Researcher: The target is a HEAT repeat protein from Azospirillaceae: MTTHGKDASAAALIEEFRTQVKRYFHADIMGNRRTMKACLPKMGNAVQALDTVAPEGRMALVPLLKDADDGVRVYAAAYLFGRLPEEARAVWDEVLAGSKHPSAYLNVVSFKIIADWKPDDFIKAFE

The starting binder is a 123-residue nanobody: EVQLVESGGGVVQPGGSLRLSCAASGFTSSILAMYWYRQAAGIERELIASITDDGNTWYVDSVKGRFTISRDNSENTMYLQMNSLRAEDTGLYYCAARPRPGRTIEDLLDEYWGQGTLVTVSS

A model of the two together, with the target as the first chain:
């Protein structure tokens, strides 16, 4: 029962992360900077809570690297970059090549610029 | 000081054309992407077109085939050619620009906005 309770908590945190990412990208399309700014700390808080609650920490986000939503893949890769840098870059390259979502495309361009030039700063920002 | 100044709005008949311009100045780094947003009265602002510094473009479905975004990087000026205008195209058109990000995550939210130019399509 305790193991089931922890699994449910981790699943809820993963779903919160997904929800906040989708809200962020929708807000970006709508030009709503206030909502975008509100979503970013909620994403980060969900990931930090996974590091405490889930036995594998933020690695619980790994299945989201295959999520159907481009934005979810982009941000899951960002939070996993310090652990899985090659896998994160592969996700970003895939989104850049195939995405029709303008916000996802530009986030990838920006992430690649920062991660290529200052990878340690990128990792720190997504801690 | 960063400034984005839109121009070219006005009143036109359905089926008519307008060309909007957005002149950007005061940026200390290159402009990664420029955007046109549209806001009709009582409705949330929506992205209608975007263009990157390498010429990649995107359009919302409702304007595809009618609107063309273009950009002159040497003058930091963006244009929107609007053809076959419809009543639902009426609204305030904002230009926005995103500079090349620096070295911090906060720079991902850097976006500068113009004051808007009004387009009215009426019979």
């Amino acid at each position: 029962m305790t193991t089931h309770g922890k699994d449910a908590s981790a699943a809820a945190l993963i779903e919160e992360f997904r929800t906040q990412v989708k809200r962020y990208f929708h807000a970006d399309i709508m030009g709503n900077r206030r909502t975008m700014k509100a979503c970013l700390p909620k994403m980060g808080n969900a990931v930090q809570a996974l590091d405490t609650v889930a036995p594998e920490g933020r690695m619980a986000l790994v299945p989201l690297l295959k999520d159907a939503d481009d934005g979810v893949r982009v941000y899951a890769a960002a939070y996993l970059f310090g652990r899985l840098p090659e896998e994160a870059r592969a996700v970003w390259d895939e989104v850049l090549a195939g995405s029709k979502h303008p916000s996802a495309y530009l986030n990838v361009v920006s992430f690649k610029i920062i991660a290529d030039w200052k990878p340690d700063d990128f990792i720190k920002a997504f801690e | 000081e960063v400034q984005l100044v839109e121009s070219g709005g006005g009143v036109v008949q359905p089926g008519g054309s307008l060309r909007l311009s957005c002149a950007a100045s005061g940026f200390t780094s290159s402009i990664l992407a420029m955007y046109w947003y549209r806001q009709a009265a009582g409705i949330e602002r929506e992205l209608i077109a975007s263009i990157t510094d390498d010429g990649n473009t995107w359009y919302v479905d409702s304007v595809k085939g009618r609107f063309t975004i273009s950009r002159d990087n040497s003058e930091n000026t963006m244009y929107l050619q609007m053809n076959s205008l419809r009543a639902e195209d009426t609204g305030l058109y904002y230009c926005a620009a995103r500079p090349r990000p620096g070295r911090t995550i906060e720079d991902l939210l850097d976006e500068y906005w113009g004051q808007g130019t009004l387009v009215t399509v009426s019979s």

How does it sit?

Modeller: Every structure and binding outcome here comes from computation, with no measurement behind it. Numbering runs sequentially along each chain, without an antibody scheme.

In the binder's CDR3 loop, Pro101, Ile105, Leu108 and Leu109 cover a largely hydrophobic helical surface, including target Leu40, Phe111, Ile114 and Phe126. Binder Arg98 and Glu111 form salt bridges with target Asp28 and Arg33, respectively. CDR1 lies against target Leu106 and Val109, and CDR2 against target Lys100, Pro102 and Tyr105. Framework Tyr37 and Leu47 hydrogen-bond to the target backbone at Asp28 and Ile29.

Researcher: What happens with glycine in place of Arg100 and phenylalanine in place of Pro101, in CDR3?

Modeller: The variant ranks far worse than the start. Arg100 only grazed target Ile113, while Pro101 rested on target Ser110, Ile113 and Ile114. No reliable pose emerges. Adding flexible glycine while removing rigid proline may unsettle the loop.

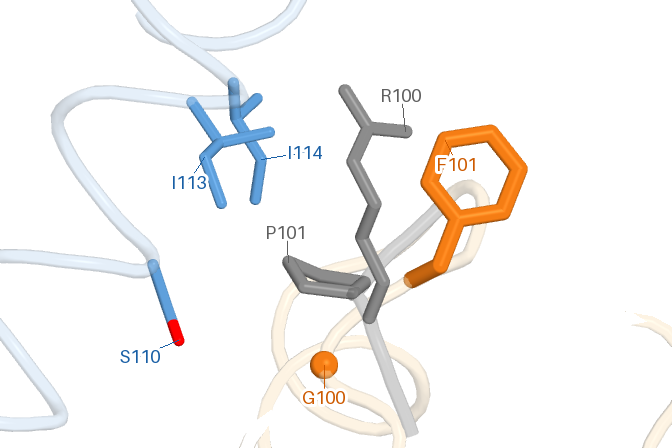
Gly100 and Phe101 overlaid on the earlier pose near target Ser110, Ile113 and Ile114, with old side chains gray, new ones orange and target residues blue. Each close-up shows one of several predicted models, with close polar atoms joined by dashes; the discussion ignores those that don't recur across predictions.

Researcher: And methionine in place of Ser50 in CDR2, with serine in place of Ile105 in CDR3?

Modeller: Computed binding is about unchanged. Ser50 hardly reached target Pro102, whereas methionine meets both it and target Leu106. Position 105 loses its hold on target Ala125 and Phe126, though binder Leu108 picks up the latter. Gains and losses may cancel.

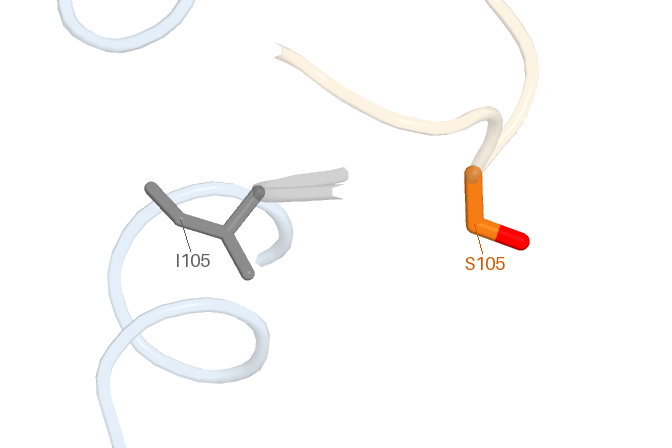
Serine in place of Ile105, with the old binder overlaid on the new pose.

Researcher: What about tyrosine in place of Arg98 and tryptophan in place of Pro101?

Modeller: That pair is predicted to destabilize the complex severely. It removes both the charge that paired with target Asp28 and the compact ring beside target Ile114. The new aromatics cannot be placed with confidence, and neither can be blamed alone.

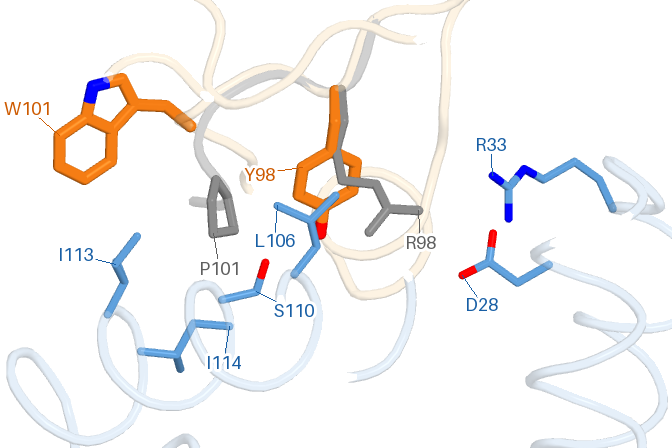
Tyr98 and Trp101 overlaid on the earlier pose, with target Asp28, Arg33, Ser110 and Ile114.

Researcher: Phenylalanine in place of Asp54 in CDR2, with serine in place of Leu108 in CDR3?

Modeller: Computed binding goes down. Asp54 only brushed target Tyr105, while Leu108 lay against target Ser110 and Phe111. Small, polar serine may leave that patch uncovered, but the new pose is too uncertain to tell.

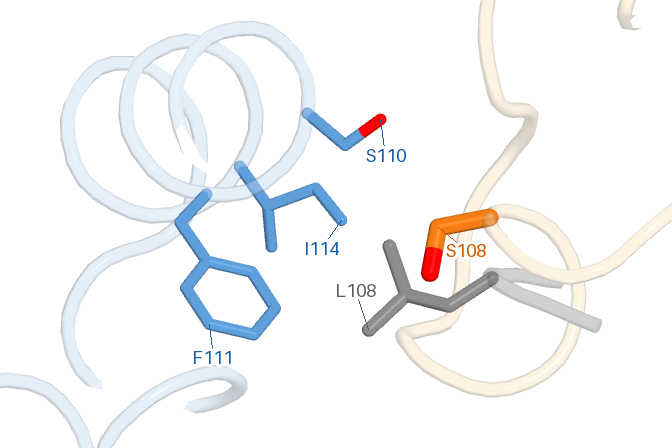
Serine in place of Leu108, beside target Ser110, Phe111 and Ile114.

Researcher: How does isoleucine in place of Arg103, in CDR3, fare alone?

Modeller: It ranks about level with the start. Arginine leaned on target Trp117; isoleucine meets target Lys118 and Asp121 instead, and binder Pro101 loses target Ile113. The positive charge appears dispensable.

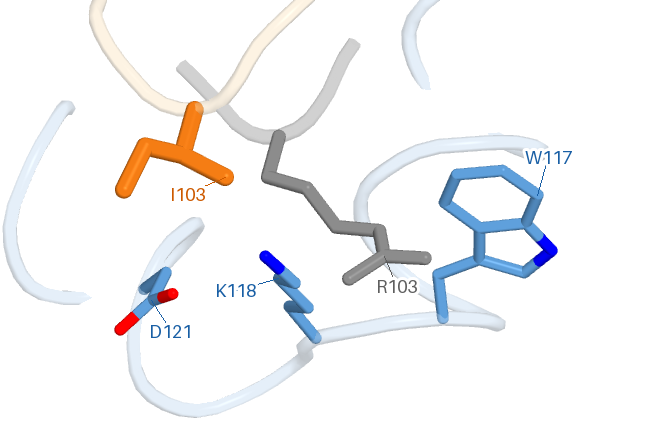
Isoleucine in place of Arg103, near target Trp117, Lys118 and Asp121.

Researcher: Asparagine in place of Pro101, with valine in place of Ile105?

Modeller: This ranks worse, and its pose is unreliable. Asparagine puts a polar group where proline met target Ile113 and Ile114, and valine shortens the side chain that reached target Ala125 and Phe126. Either could cost hydrophobic packing.

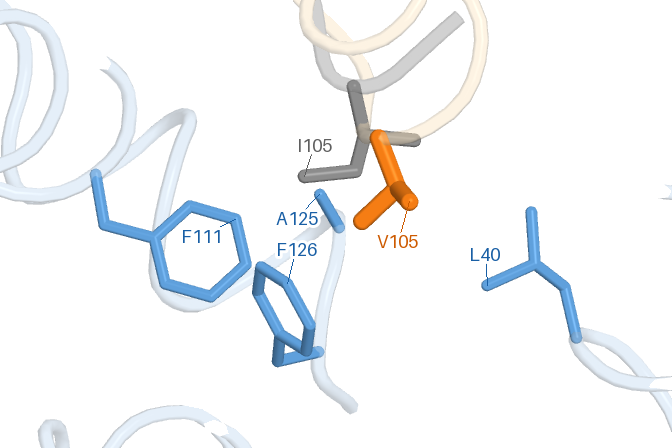
Valine in place of Ile105, with target Leu40, Phe111, Ala125 and Phe126.

Researcher: In CDR2, what about methionine in place of Asn56 and leucine in place of Trp58?

Modeller: Together they are predicted to destabilize the complex. Methionine keeps asparagine's contact with target Tyr105. Leucine still touches target Pro102 but lacks tryptophan's hydrogen bond to the backbone of target Lys100. That is the visible loss, though it need not be the cause.

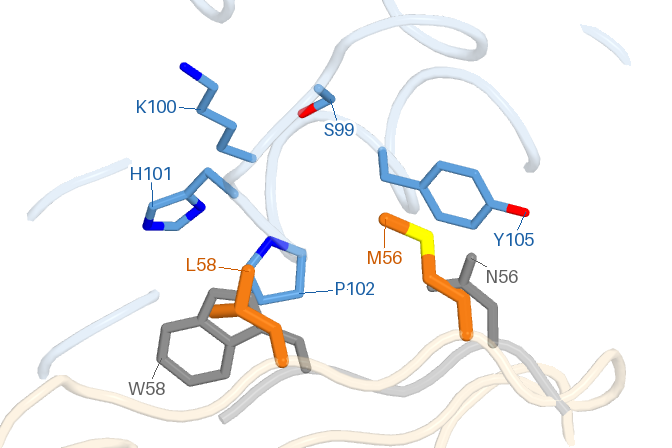
Met56 and Leu58 as replacements beside target Lys100, Pro102 and Tyr105.

Researcher: Leucine in place of Ser50, with serine in place of Glu111 in CDR3?

Modeller: The ranking hardly moves. Leucine only skims target Pro102 and Leu106. Serine gives up the salt bridge to target Arg33, but also removes a negative charge near target Asp28, which may compensate.

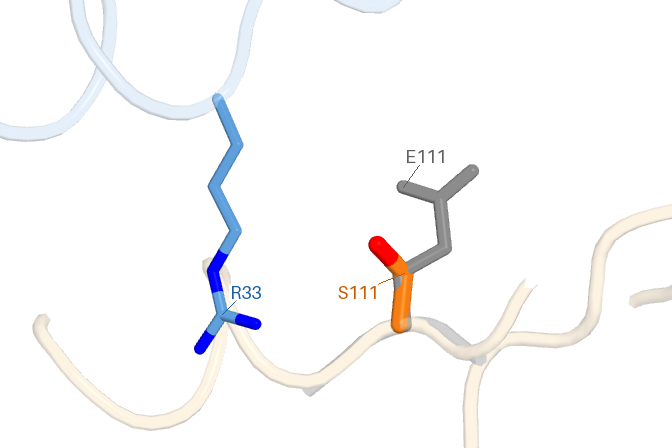
Serine in place of Glu111, near target Arg33.

Researcher: What do threonine in place of Arg98 and tyrosine in place of Gly102 do in CDR3?

Modeller: Computed binding drops. Tyrosine reaches target Ser110 and Ile114, where glycine made little contact, but neighbouring Pro101 loses target Ser110 and Ile113. Threonine makes no lasting contact to replace the bridge to target Asp28. The added ring apparently does not make up for these losses.

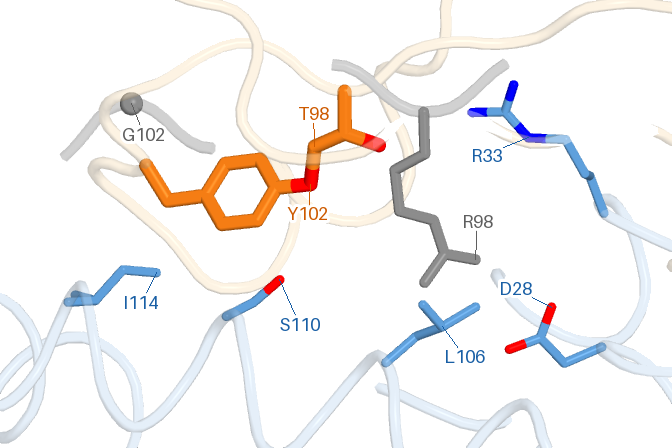
Thr98 and Tyr102 as replacements, with target Asp28, Arg33, Ser110 and Ile114.

Researcher: Leucine in place of Trp58 again, now with methionine in place of Ile105?

Modeller: The variant ranks worse. Methionine keeps target Ala125 and Phe126 and adds target Ile114 and Phe122. Leucine again retains target Pro102 without the hydrogen bond, while binder Leu47 and Asn56 lose their packing on target Pro102 and Tyr105. Wider contact at one position does not guarantee a better interface.

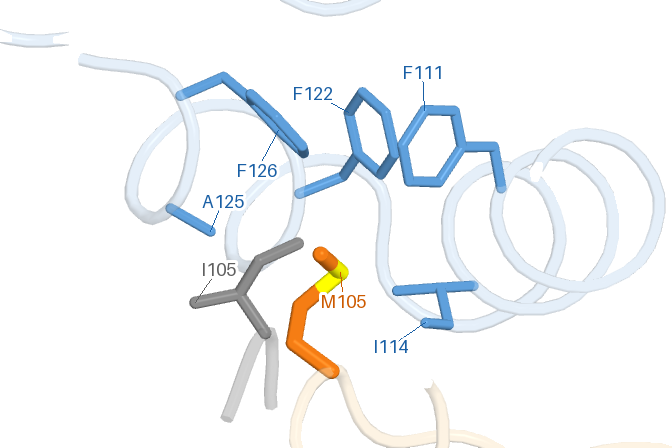
Methionine in place of Ile105, among target Phe111, Ile114, Phe122, Ala125 and Phe126.

Researcher: Valine in place of Asp54 and tryptophan in place of Arg100?

Modeller: Computed binding goes down. Tryptophan rests more fully on target Ile113 than arginine did, while valine, like aspartate, scarcely reaches target Tyr105. Binder Asn56 slips off that tyrosine, but the contacts offer no clear explanation.

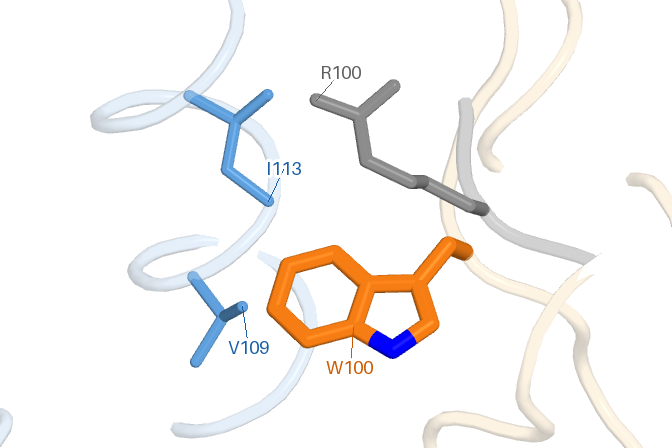
Tryptophan in place of Arg100, beside target Val109 and Ile113.

Researcher: Phenylalanine in place of Trp58 and serine in place of Arg103?

Modeller: This ranks better than the start and becomes the current lead, carrying both mutations forward. Phenylalanine stays on target Pro102 without the hydrogen bond to target Lys100, so that bond seems inessential. Serine leaves target Trp117 and only grazes target Ile114, Lys118 and Asp121. These contacts do not explain the gain.

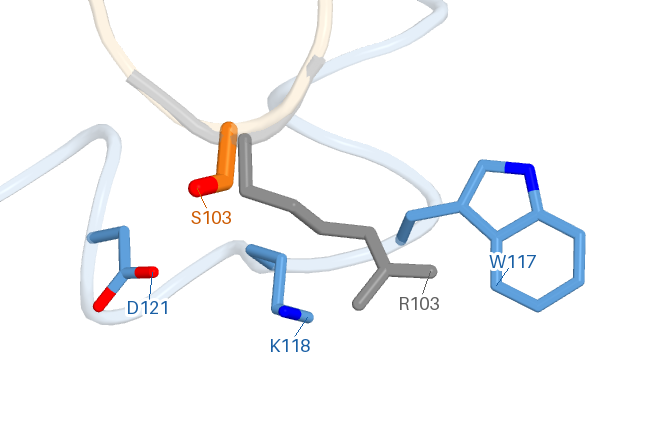
Serine in place of Arg103, near target Trp117, Lys118 and Asp121.

Researcher: From there, methionine in place of Ser103 and leucine in place of Ile105?

Modeller: They are predicted to destabilize the complex relative to the current lead. Methionine settles against target Lys118. Leucine keeps target Ala125 and Phe126 but misses target Phe122, which isoleucine reaches in this lead. Binder Glu111 also loses its bridge to target Arg33. Either loss might contribute.

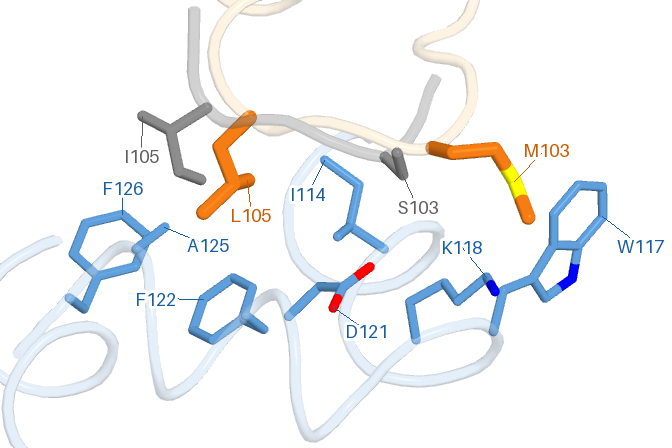
Met103 and Leu105 as replacements, with target Lys118, Phe122, Ala125 and Phe126.

Researcher: What about phenylalanine in place of Thr52, in CDR2?

Modeller: Computed binding goes up, and this single mutation joins the current lead. Threonine hardly reached target Tyr105 and Leu106; phenylalanine packs against both. Binder Asp54 and Asn56 gain hydrogen bonds to that tyrosine, and binder Phe58 now touches it too. The ring plausibly fills a hydrophobic gap and seats CDR2, outweighing contacts lost by binder Ala33 and Ile105.

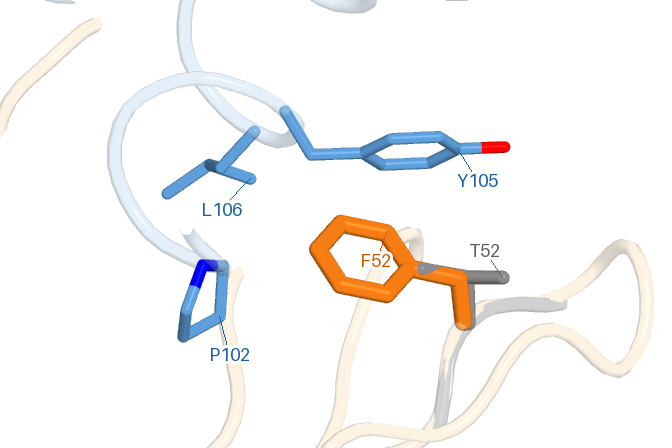
Phenylalanine in place of Thr52, beside target Pro102, Tyr105 and Leu106.

Researcher: In CDR3, isoleucine in place of Leu109 and glutamine in place of Glu111?

Modeller: The pair is predicted to stabilize the complex, and both are kept. Isoleucine preserves contact with target Tyr24, Met36 and Lys37 and the backbone hydrogen bond to target Arg33, while losing target Leu40. Glutamine lies against that arginine and removes the like charge near target Asp28. Relieved repulsion is plausible, although neither mutation is isolated.

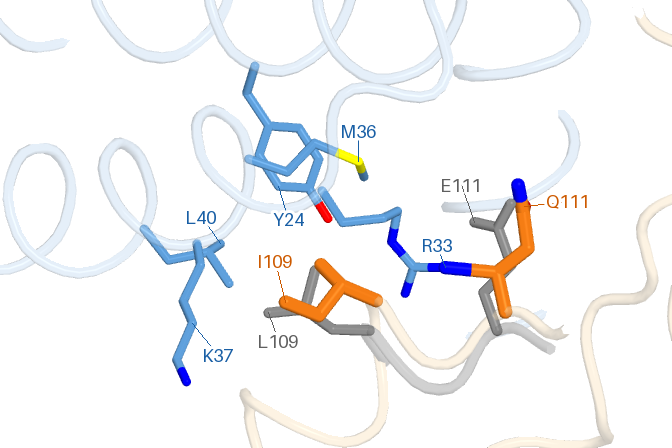
Ile109 and Gln111 as replacements, with target Tyr24, Arg33, Met36, Lys37 and Leu40.

Researcher: Isoleucine in place of Leu32 in CDR1, with leucine in place of Phe58?

Modeller: It ranks about the same, so the current lead stays. Position 32 keeps target Leu106 and trades target Val109 for Ile113. Leucine at 58 retains target Lys100, Pro102 and Tyr105, losing His101. In this setting, an aromatic ring there seems optional.

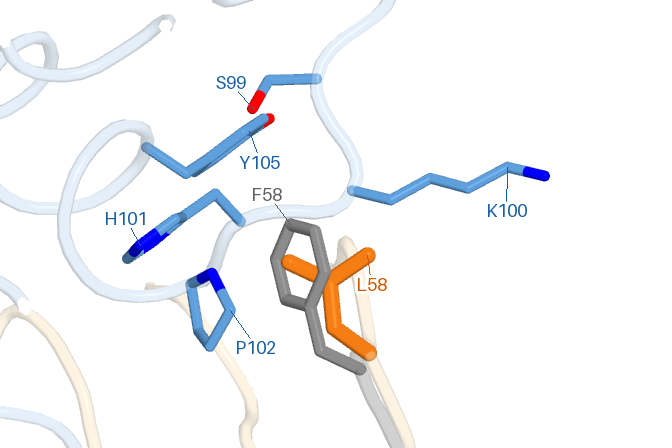
Leucine in place of Phe58, beside target Lys100, His101, Pro102 and Tyr105.

Researcher: And serine in place of Thr104, in CDR3?

Modeller: Computed binding holds steady, and the mutation is not kept. Neither residue makes lasting contact with the target, so removing a methyl group probably matters little.

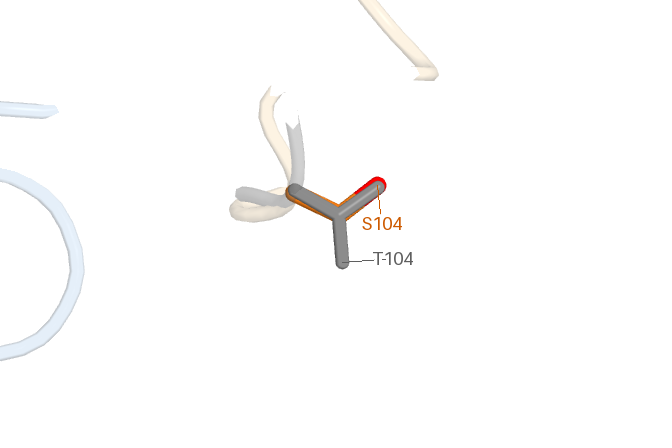
Serine in place of Thr104, with no target residue near enough to draw.

Researcher: Which design is best overall?

Modeller: The one carrying Phe52, Phe58, Ser103, Ile109 and Gln111, which ranks far better than the start and has a confidently predicted interface: EVQLVESGGGVVQPGGSLRLSCAASGFTSSILAMYWYRQAAGIERELIASIFDDGNTFYVDSVKGRFTISRDNSENTMYLQMNSLRAEDTGLYYCAARPRPGSTIEDLIDQYWGQGTLVTVSS

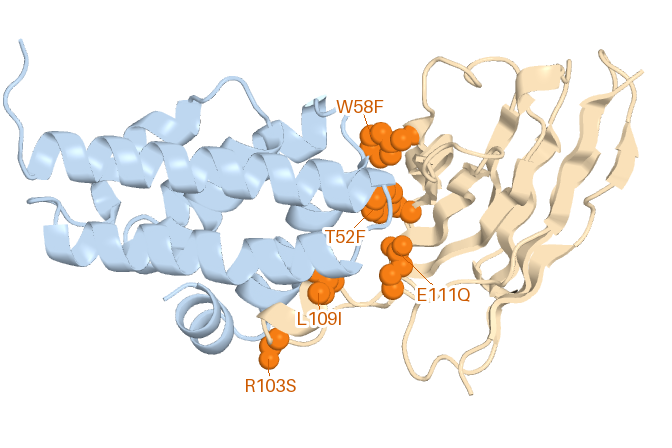
The final complex, with the target pale blue, the binder pale orange and the mutated side chains as orange spheres.

Researcher: What does this target want from a binder?

Modeller: The predictions favor hydrophobic packing around target Pro102, Tyr105 and Leu106. Binder Phe52 has the clearest support, alongside a nonpolar residue at 58 and polar Asp54 and Asn56 to hydrogen-bond the tyrosine.

In CDR3, they favor proline at 101, aliphatic side chains at 105, 108 and 109, and arginine at 98 facing target Asp28. Neutral glutamine suits 111, and serine suits 103, where it hydrogen-bonds to target Asp121 in the final model. These preferences come from paired mutations, so they are less certain. Framework Tyr37 and Leu47, never varied, retain their bonds to the target backbone.

Avoid replacing binder Arg98 or Pro101, since every variant doing so ranks worse. Avoid adding CDR3 bulk merely to gain contact, too: variants with tryptophan at 100 or tyrosine at 102 touch more of the target locally, yet their computed binding falls.